Scientist: The starting design is a 64-residue minibinder against a bacterial Zn-dependent hydrolase.

The target is: MTWPVTLATRRVSGYPAYRLPSTVFSQESPLKIKWLAHAAFLIEGDGLRIITDPYEPNDIINLPPILEHADIVVRSSDDDEAHCFVGTIPEGFELVTATEIVEHGVTVRGVKIDAIWSQESLIHKEVVRDNAMYRFTLEGVNIAHLGDVGNPLTKKQLDALAGVDVLLTLVGGPPTIELDDLDKVIDTIRPKIIIPMHYRIPGPRFFMLPVTEFLSRYPAEIIHRPDSSEIEVSRNTLPDRPQIYVLQPALAGQSS

The starting binder is: MTKEQILKKIVEAVTWLVENGGEEDAQMIRNAPKDLRYYAKKMASGTANKSQMEHFLSFLREQM

Computed backbone of the complex, before any changes:
């Protein structure tokens, strides 16, 4: 069951999936998108569970371990502990490192995953590492994850992100992409749904801007703050213009 | 506060963390000179965001 993303159904207990209002056309399996924390999402569709950019639960990241089962884990690089650590994820997944597939992509478990080369910040990082953004389709919904990109996007990179329905994007500012440059990405590719990630939440012991710095750039009418760590998205109910969904991080924000 | 006052307080907080911080603070301190340089550069160019600087100061104070 799916609903247009422009209508919110409030839920007051726990973290139930936020459901878009449904229309009665045909049977359809919704895509489920759950923000775990930082850049890590659990995405369910087409009978598969995909985890993006898992973090290491060390003293600097300072977030609980990711213990979700997955069929596929996709990561933007292989040497950034905030984006590539699989050690707590139960065995049985296929691992995809986006920097390794830029030339041709890869198909795993019937999912085509494409990558777009990027880099960490050339300005704010002393040691600059290679990175890649990546995209794939589940339940007919095209999803992109911007990884840990640190610089303005070129025309070639923007062209490669054309047709994205759901954008999972870092909004914590330097040393990641500046918010002014991120605005240009969003204005160019015009995703239907934007889910902020990689911003200040309770836990991490490194600096990031709060999500409010990103949100203040956009009209309040397109900003949704469901009381949930997850939403359901259907191909048939995607909004006709960009909408921002600020999810609760499932693995953060608990008082100690 | 003015942007200049915020920057002064950021420098004071970094100095305190250098002198008094623990191991986790030491790693964060090693990155702070680049962050100070970044915000100082934005301030000098007229593009400094006062709110961003206030958030950075708040973060540093949480480590103290």
């Amino acid at each position: 069951m799916t609903w247009p993303v422009t209508l919110a159904t409030r839920r007051v207990s726990g973290y139930p999936a936020y459901r878009l209002p449904s229309t009665v056309f045909s049977q359809e399996s919704p895509l489920k998108i759950k923000w775990l924390a930082h850049a890590a999402f659990l995405i369910e569709g087409d009978g598969l569970r995909i985890i993006t950019d898992p973090y290491e639960p060390n003293d600097i990241i300072n977030l609980p371990p990711i213990l979700e089962h997955a069929d596929i884990v996709v990561r933007s690089s292989d040497d950034d502990e905030a984006h590539c650590f699989v050690g707590t994820i139960p065995e049985g997944f296929e691992l995809v490192t986006a920097t390794e597939i830029v030339e041709h992509g890869v198909t795993v478990r019937g999912v085509k995953i494409d990558a777009i080369w990027s880099q960490e910040s050339l300005i704010h990082k002393e040691v600059v590492r290679d990175n890649a953004m990546y995209r794939f389709t589940l339940e007919g919904v095209n999803i992109a994850h911007l990884g840990d990109v640190g610089n303005p996007l070129t025309k070639k990179q923007l062209d490669a992100l054309a047709g994205v329905d759901v954008l999972l994007t870092l909004v914590g500012g330097p040393p990641t992409i500046e918010l002014d440059d991120l605005d240009k990405v969003i204005d160019t590719i015009r995703p239907k749904i934007i889910i902020p990630m990689h911003y200040r939440i309770p836990g991490p012991r490194f600096f990031m801007l709060p999500v409010t710095e990103f949100l203040s750039r956009y009209p309040a009418e397109i900003i949704h703050r469901p009381d949930s760590s997850e939403i359901e998205v259907s191909r048939n109910t995607l909004p006709d213009r960009p909408q921002i969904y600020v999810l609760q991080p499932a693995l953060a924000g608990q008082s100690s | 506060m003015t942007k200049e006052q915020i920057l002064k307080k950021i420098v004071e907080a970094v100095t305190w963390l250098v002198e008094n911080g623990g191991e986790e603070d030491a790693q964060m301190i090693r990155n702070a000179p680049k962050d100070l340089r970044y915000y100082a550069k934005k301030m000098a160019s007229g593009t400094a965001n006062k709110s961003q600087m206030e958030h950075f100061l708040s973060f540093l104070r949480e480590q103290m």

How does it sit?

Colleague: Every structure and binding effect here is computed by a model, not measured. The binder lays its second and third helices mostly against target loops. From helix 2, Tyr38 and Lys42 meet target Glu178, and Asp25 pairs with target Arg205. From helix 3, His55, Phe56 and Phe59 gather around target Phe207, Ser51 hydrogen-bonds to target Glu213, and Glu62 pairs with target Arg200.

Scientist: Binder Lys34 grazes target His124 and Glu126, and binder Ser58 grazes target Arg200. How do Lys34 to Pro and Ser58 to Glu change binding?

Colleague: They erode predicted binding, leaving no reliable placement. Proline may disturb helix 2, but its effect isn't isolated.

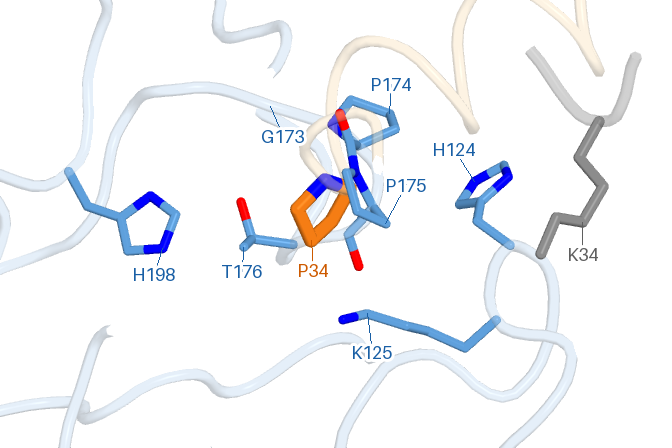
Lys34 to Pro is overlaid on the earlier pose near target His124 and Pro174, with the old side chain gray, the new one orange and target residues blue. Throughout, dashed lines are the polar contacts of just the one model drawn; the text counts only contacts that most of the models share.

Scientist: Binder His55 touches target Phe207 and Pro210 and hydrogen-bonds to Glu213 and Arg200. Binder Phe59 rests on target Arg205, Phe206 and Phe207. Does a variant with His55 to Asn and Phe59 to Trp bind more tightly than the start?

Colleague: No, predicted binding is weaker, and the pose is uncertain. Reshaping two central side chains may spoil the fit in this design.

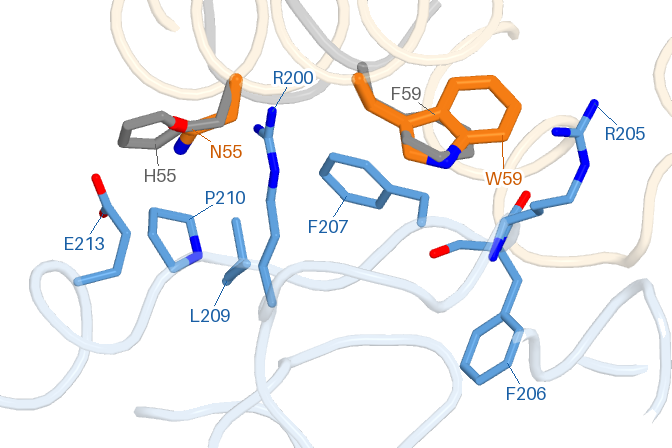
His55 to Asn and Phe59 to Trp appear beside target Phe206, Phe207 and Glu213.

Scientist: Would Ser58 to Glu, near target Arg200, help or hurt alongside Phe59 to Trp?

Colleague: Hurt, the model predicts. Glutamate could in principle pair with arginine, but no dependable complex emerges to show it.

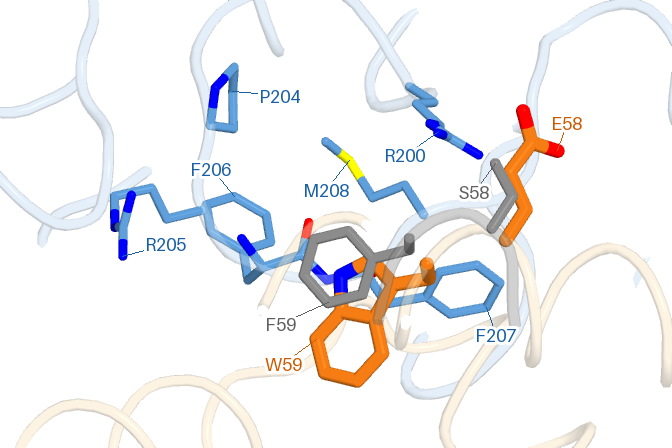
Ser58 to Glu and Phe59 to Trp are overlaid near target Arg200 and Phe206.

Scientist: Binder Leu17, in helix 1, has no lasting target contact, and Tyr39 only brushes target Phe207. Does a variant with Leu17 to Asn, Tyr39 to Phe and Phe59 to Trp lose affinity?

Colleague: Yes, predicted affinity is lost, with no settled pose. A polar residue replacing leucine might weaken the binder's core, though any of the three could contribute.

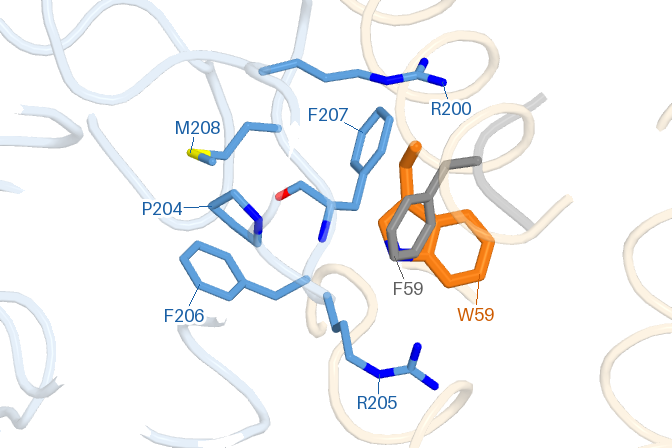
Phe59 to Trp is overlaid near target Arg205, Phe206 and Phe207.

Scientist: Binder Tyr38 lies against target His124 and Pro174 and hydrogen-bonds to Glu178, while binder Gln52 touches target Leu209. With Tyr38 to Leu and Gln52 to Arg, is binding tightened or loosened?

Colleague: Loosened, by the look of the prediction. The new contacts are uncertain, but leucine lacks both the ring and the hydroxyl that tyrosine uses, which may matter.

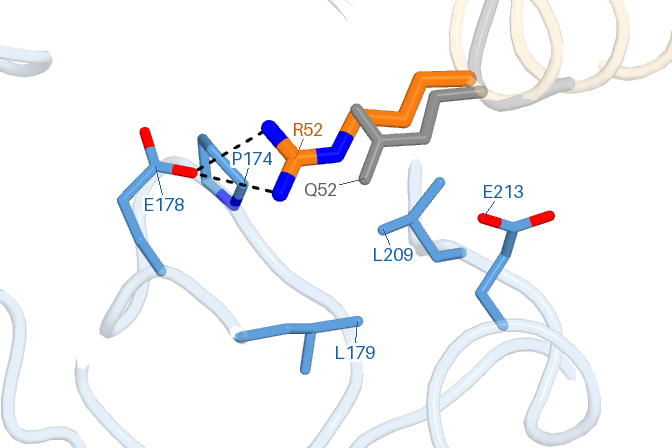
Gln52 to Arg appears with target Leu209 and Glu213.

Scientist: Binder Tyr38, His55 and Phe59 together span target Pro174, Phe207 and Glu213. Are Tyr38 to Asn, His55 to Asp and Phe59 to Ile likely to be harmful?

Colleague: Yes, they are predicted to be harmful, and the binder finds no clear position. Losing three rings and placing an acid near target Glu213 are both plausible causes.

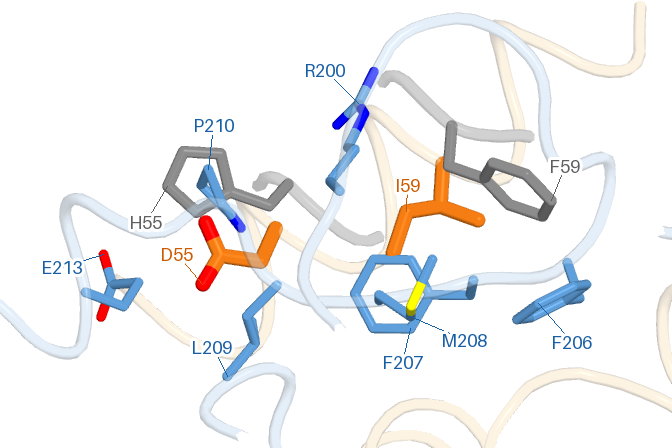
His55 to Asp and Phe59 to Ile are overlaid near target Phe207 and Glu213.

Scientist: Binder Asp25 forms a salt bridge with target Arg205, and binder Tyr38 bonds to target Glu178. What do Asp25 to Glu and Tyr38 to Phe do to binding?

Colleague: They erode it in the model, and the placement becomes unreliable. Phenylalanine has no hydroxyl to offer Glu178, although the longer acid could also be responsible.

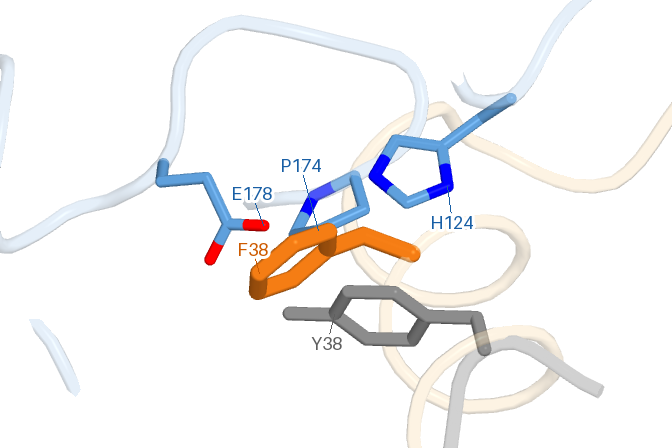
Tyr38 to Phe is overlaid near target His124, Pro174 and Glu178.

Scientist: Take His55 to Glu alone, at the position bonding to target Glu213. Does that bind more tightly?

Colleague: No, computed binding is weaker. There is no trustworthy pose, but repulsion between the two acids is a reasonable inference.

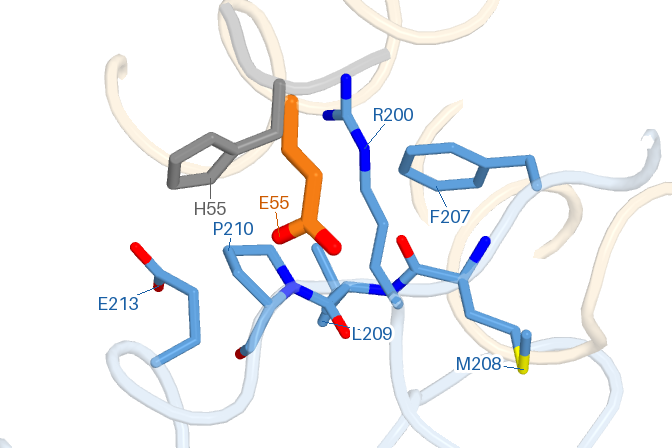
His55 to Glu is overlaid near target Pro210 and Glu213.

Scientist: Would Phe59 to Trp alone, against target Phe206 and Phe207, help or hurt?

Colleague: Hurt, by prediction, with the docking unresolved. The larger ring seems poorly accommodated in the starting design, which remains the current lead.

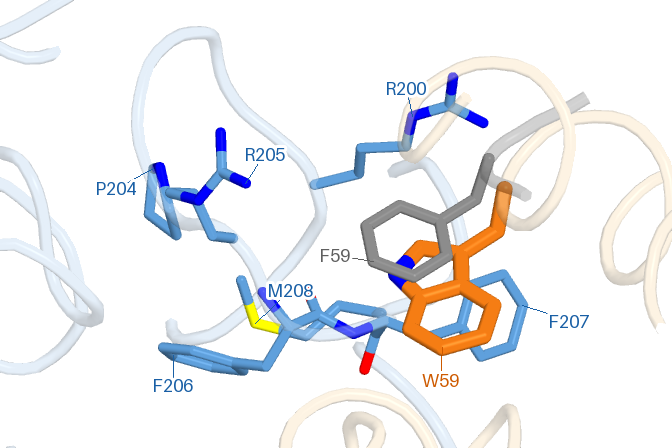
Phe59 to Trp is overlaid near target Arg200, Phe206 and Phe207.

Scientist: Binder Met53, in helix 3, makes no consistent target contact. Does the Met53 to Leu variant lose affinity?

Colleague: No, it gains a great deal of predicted affinity and becomes the current lead. Leu53 has no consistent contact either. Elsewhere, binder Glu24 is no longer close to the like-charged target Asp59, and binder Asp25 and Phe59 lose their contacts with target Arg205. These shifts don't readily explain so large a gain. Leucine may steady helix 3 or adjust how the helices pack.

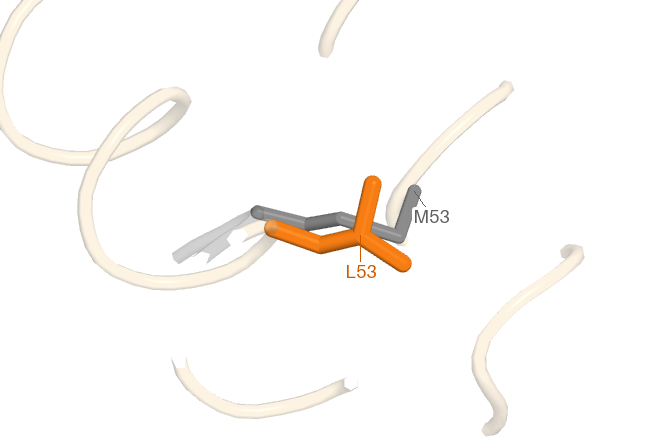
Met53 to Leu is shown with no target residue close enough to draw.

Scientist: In this lead, His55 still touches target Phe207, Pro210 and Glu213, and Phe59 touches target Phe206 and Phe207. With His55 to Asn and Phe59 to Trp, is binding tightened or loosened?

Colleague: Tightened, according to the model, and both join the current lead. Asn55 keeps target Pro210 and the hydrogen bond to Glu213, but gives up Phe207. Trp59 covers both target phenylalanines and also reaches Arg200, probably through its broader ring. The same pair hurts the starting design, so its benefit depends on Leu53.

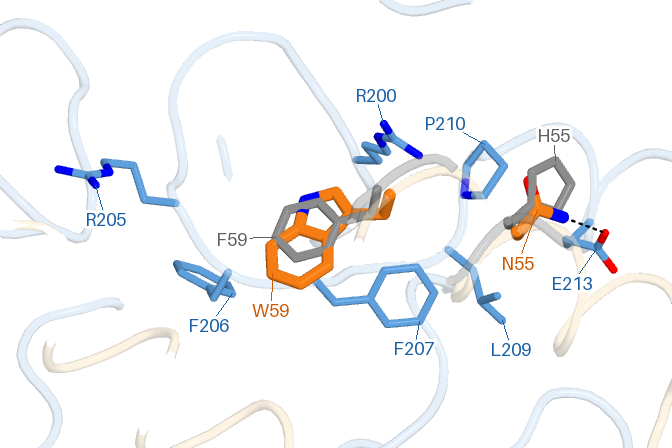
His55 to Asn and Phe59 to Trp appear with target Arg200, Phe207, Pro210 and Glu213.

Scientist: Binder Glu24 skims target Arg205, while Ser51 and Asn55 both hydrogen-bond to target Glu213. Are Glu24 to Tyr, Ser51 to Lys and Asn55 to Lys likely to be harmful?

Colleague: Yes, very harmful in the prediction, with no convincing complex. Lysines might seem to suit a glutamate, but they may be too long to replace these short hydrogen-bonding groups. The tyrosine's share is unknown.

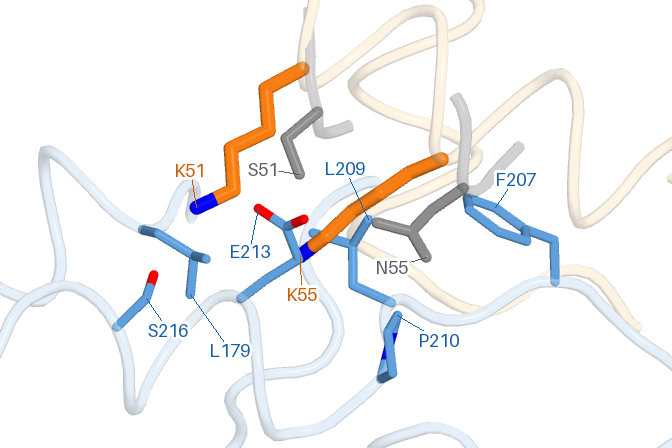
Ser51 to Lys and Asn55 to Lys are overlaid near target Pro210 and Glu213.

Scientist: How does Asn55 to Arg alone, beside target Pro210 and Glu213, change binding?

Colleague: It sharply erodes predicted binding and leaves the pose undetermined. Every variant with an acid or a long basic residue here fares worse, suggesting that the site prefers a compact, neutral hydrogen-bond donor.

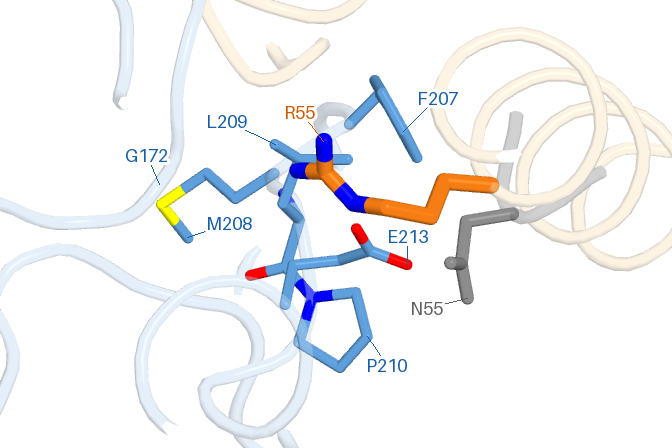
Asn55 to Arg is overlaid near target Phe207, Pro210 and Glu213.

Scientist: Binder Asp25 now has no regular target partner. Does the Asp25 to Phe variant bind more tightly than the current lead?

Colleague: No, modelled binding is far weaker, with no reliable placement. Contacts don't explain this. Aspartate may stabilize the beginning of helix 2 in a way that a bulky hydrophobic ring cannot.

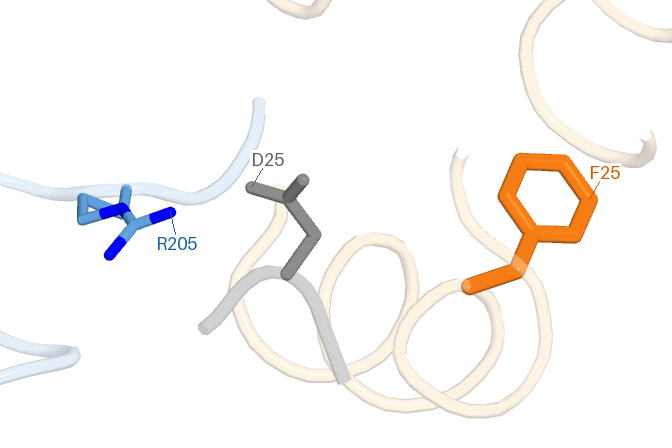
Asp25 to Phe is overlaid near target Arg205.

Scientist: Binder Phe56 rests against target Phe207, while binder Glu24 and Asp25 make little or no contact. Would Glu24 to His, Asp25 to Gly and Phe56 to Leu help or hurt?

Colleague: Hurt badly, the model predicts, and it cannot place the binder with confidence. Losing the ring against Phe207 or loosening helix 2 with glycine could each contribute.

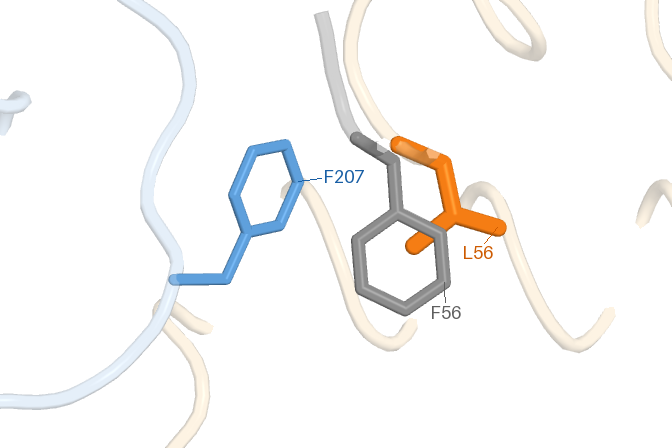
Phe56 to Leu is overlaid beside target Phe207.

Scientist: Binder Lys34 lightly touches target His124, and binder Gln52 lies on target Leu209. Does a variant with Lys34 to Leu and Gln52 to Glu lose affinity?

Colleague: No, it gains predicted affinity, and both mutations carry forward. Leu34 still only grazes His124, and Glu52 keeps Leu209 despite sitting near the like-charged target Glu213. Binder Tyr39 now settles against target Pro174. That added packing may outweigh the repulsion, but neither mutation can be credited alone.

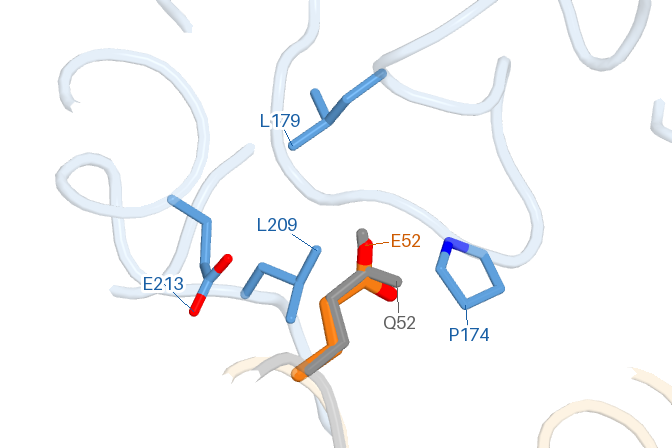
Gln52 to Glu appears with target Pro174, Leu209 and Glu213.

Scientist: Binder Leu7, Pro33 and Arg61, one in each helix, all lack sustained target contact. With Leu7 to Phe, Pro33 to Leu and Arg61 to Gln, is binding tightened or loosened?

Colleague: Tightened, going by the prediction, so this becomes the current lead. None of the new residues holds a target contact, but binder Leu34 now sits against target His124, and binder Asn55 against target Phe207. The effect is probably indirect, through the shape or stability of the helices.

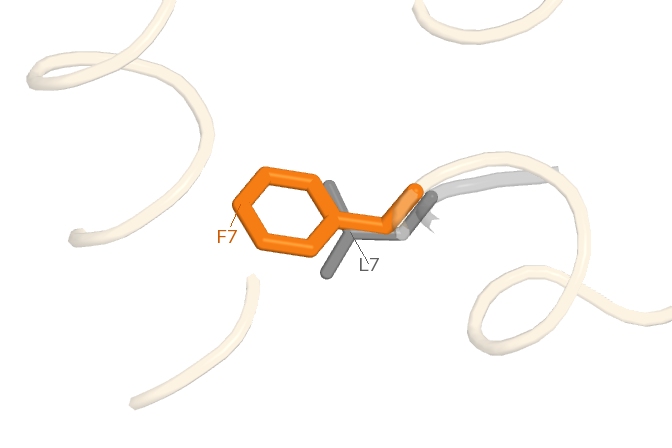
Leu7 to Phe is shown with no target residue close enough to draw.

Scientist: Which design is best overall?

Colleague: That last variant, which is predicted to bind far better than the start. It carries Phe7, Leu33, Leu34, Glu52, Leu53, Asn55, Trp59 and Gln61, and its interface is modelled with confidence.

Its sequence is: MTKEQIFKKIVEAVTWLVENGGEEDAQMIRNALLDLRYYAKKMASGTANKSELENFLSWLQEQM

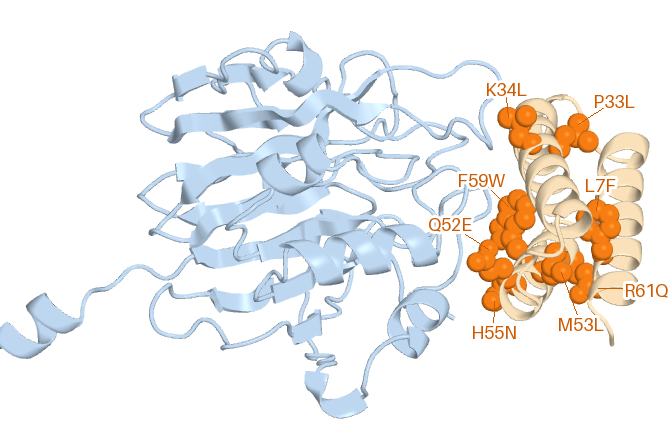
The whole final complex shows the target in pale blue and the binder in pale orange, with side chains that differ from the start as orange spheres.

Scientist: So what does this target want from a binder?

Colleague: The predictions favor an aromatic cluster around target Phe207, formed by binder Tyr39, Phe56 and Trp59, with tryptophan favored only in the company of Leu53 and Asn55. Target Glu213 suits short, neutral donors such as binder Ser51 and Asn55, while binder residue 52 covers target Leu209.

On helix 2, they favor Tyr38, whose ring meets target Ile123, His124 and Pro174 and whose hydroxyl can bond to Glu178. Binder Leu34 lies against target His124 and Glu126. Binder Asp35 and Arg37 hydrogen-bond to target His124, and binder Lys41 to the backbone of target Ile123. Salt bridges join binder Lys42 to target Glu178 and binder Glu62 to target Arg200.

The predictions disfavor charged residues at binder position 55 and phenylalanine at 25. Variants replacing Tyr38, Ser51 or Phe56 also fare worse, though always alongside other mutations. Positions without direct contact deserve attention too, since Leu53 brings a large predicted gain and turns an unfavorable pair of interface mutations into a favorable one.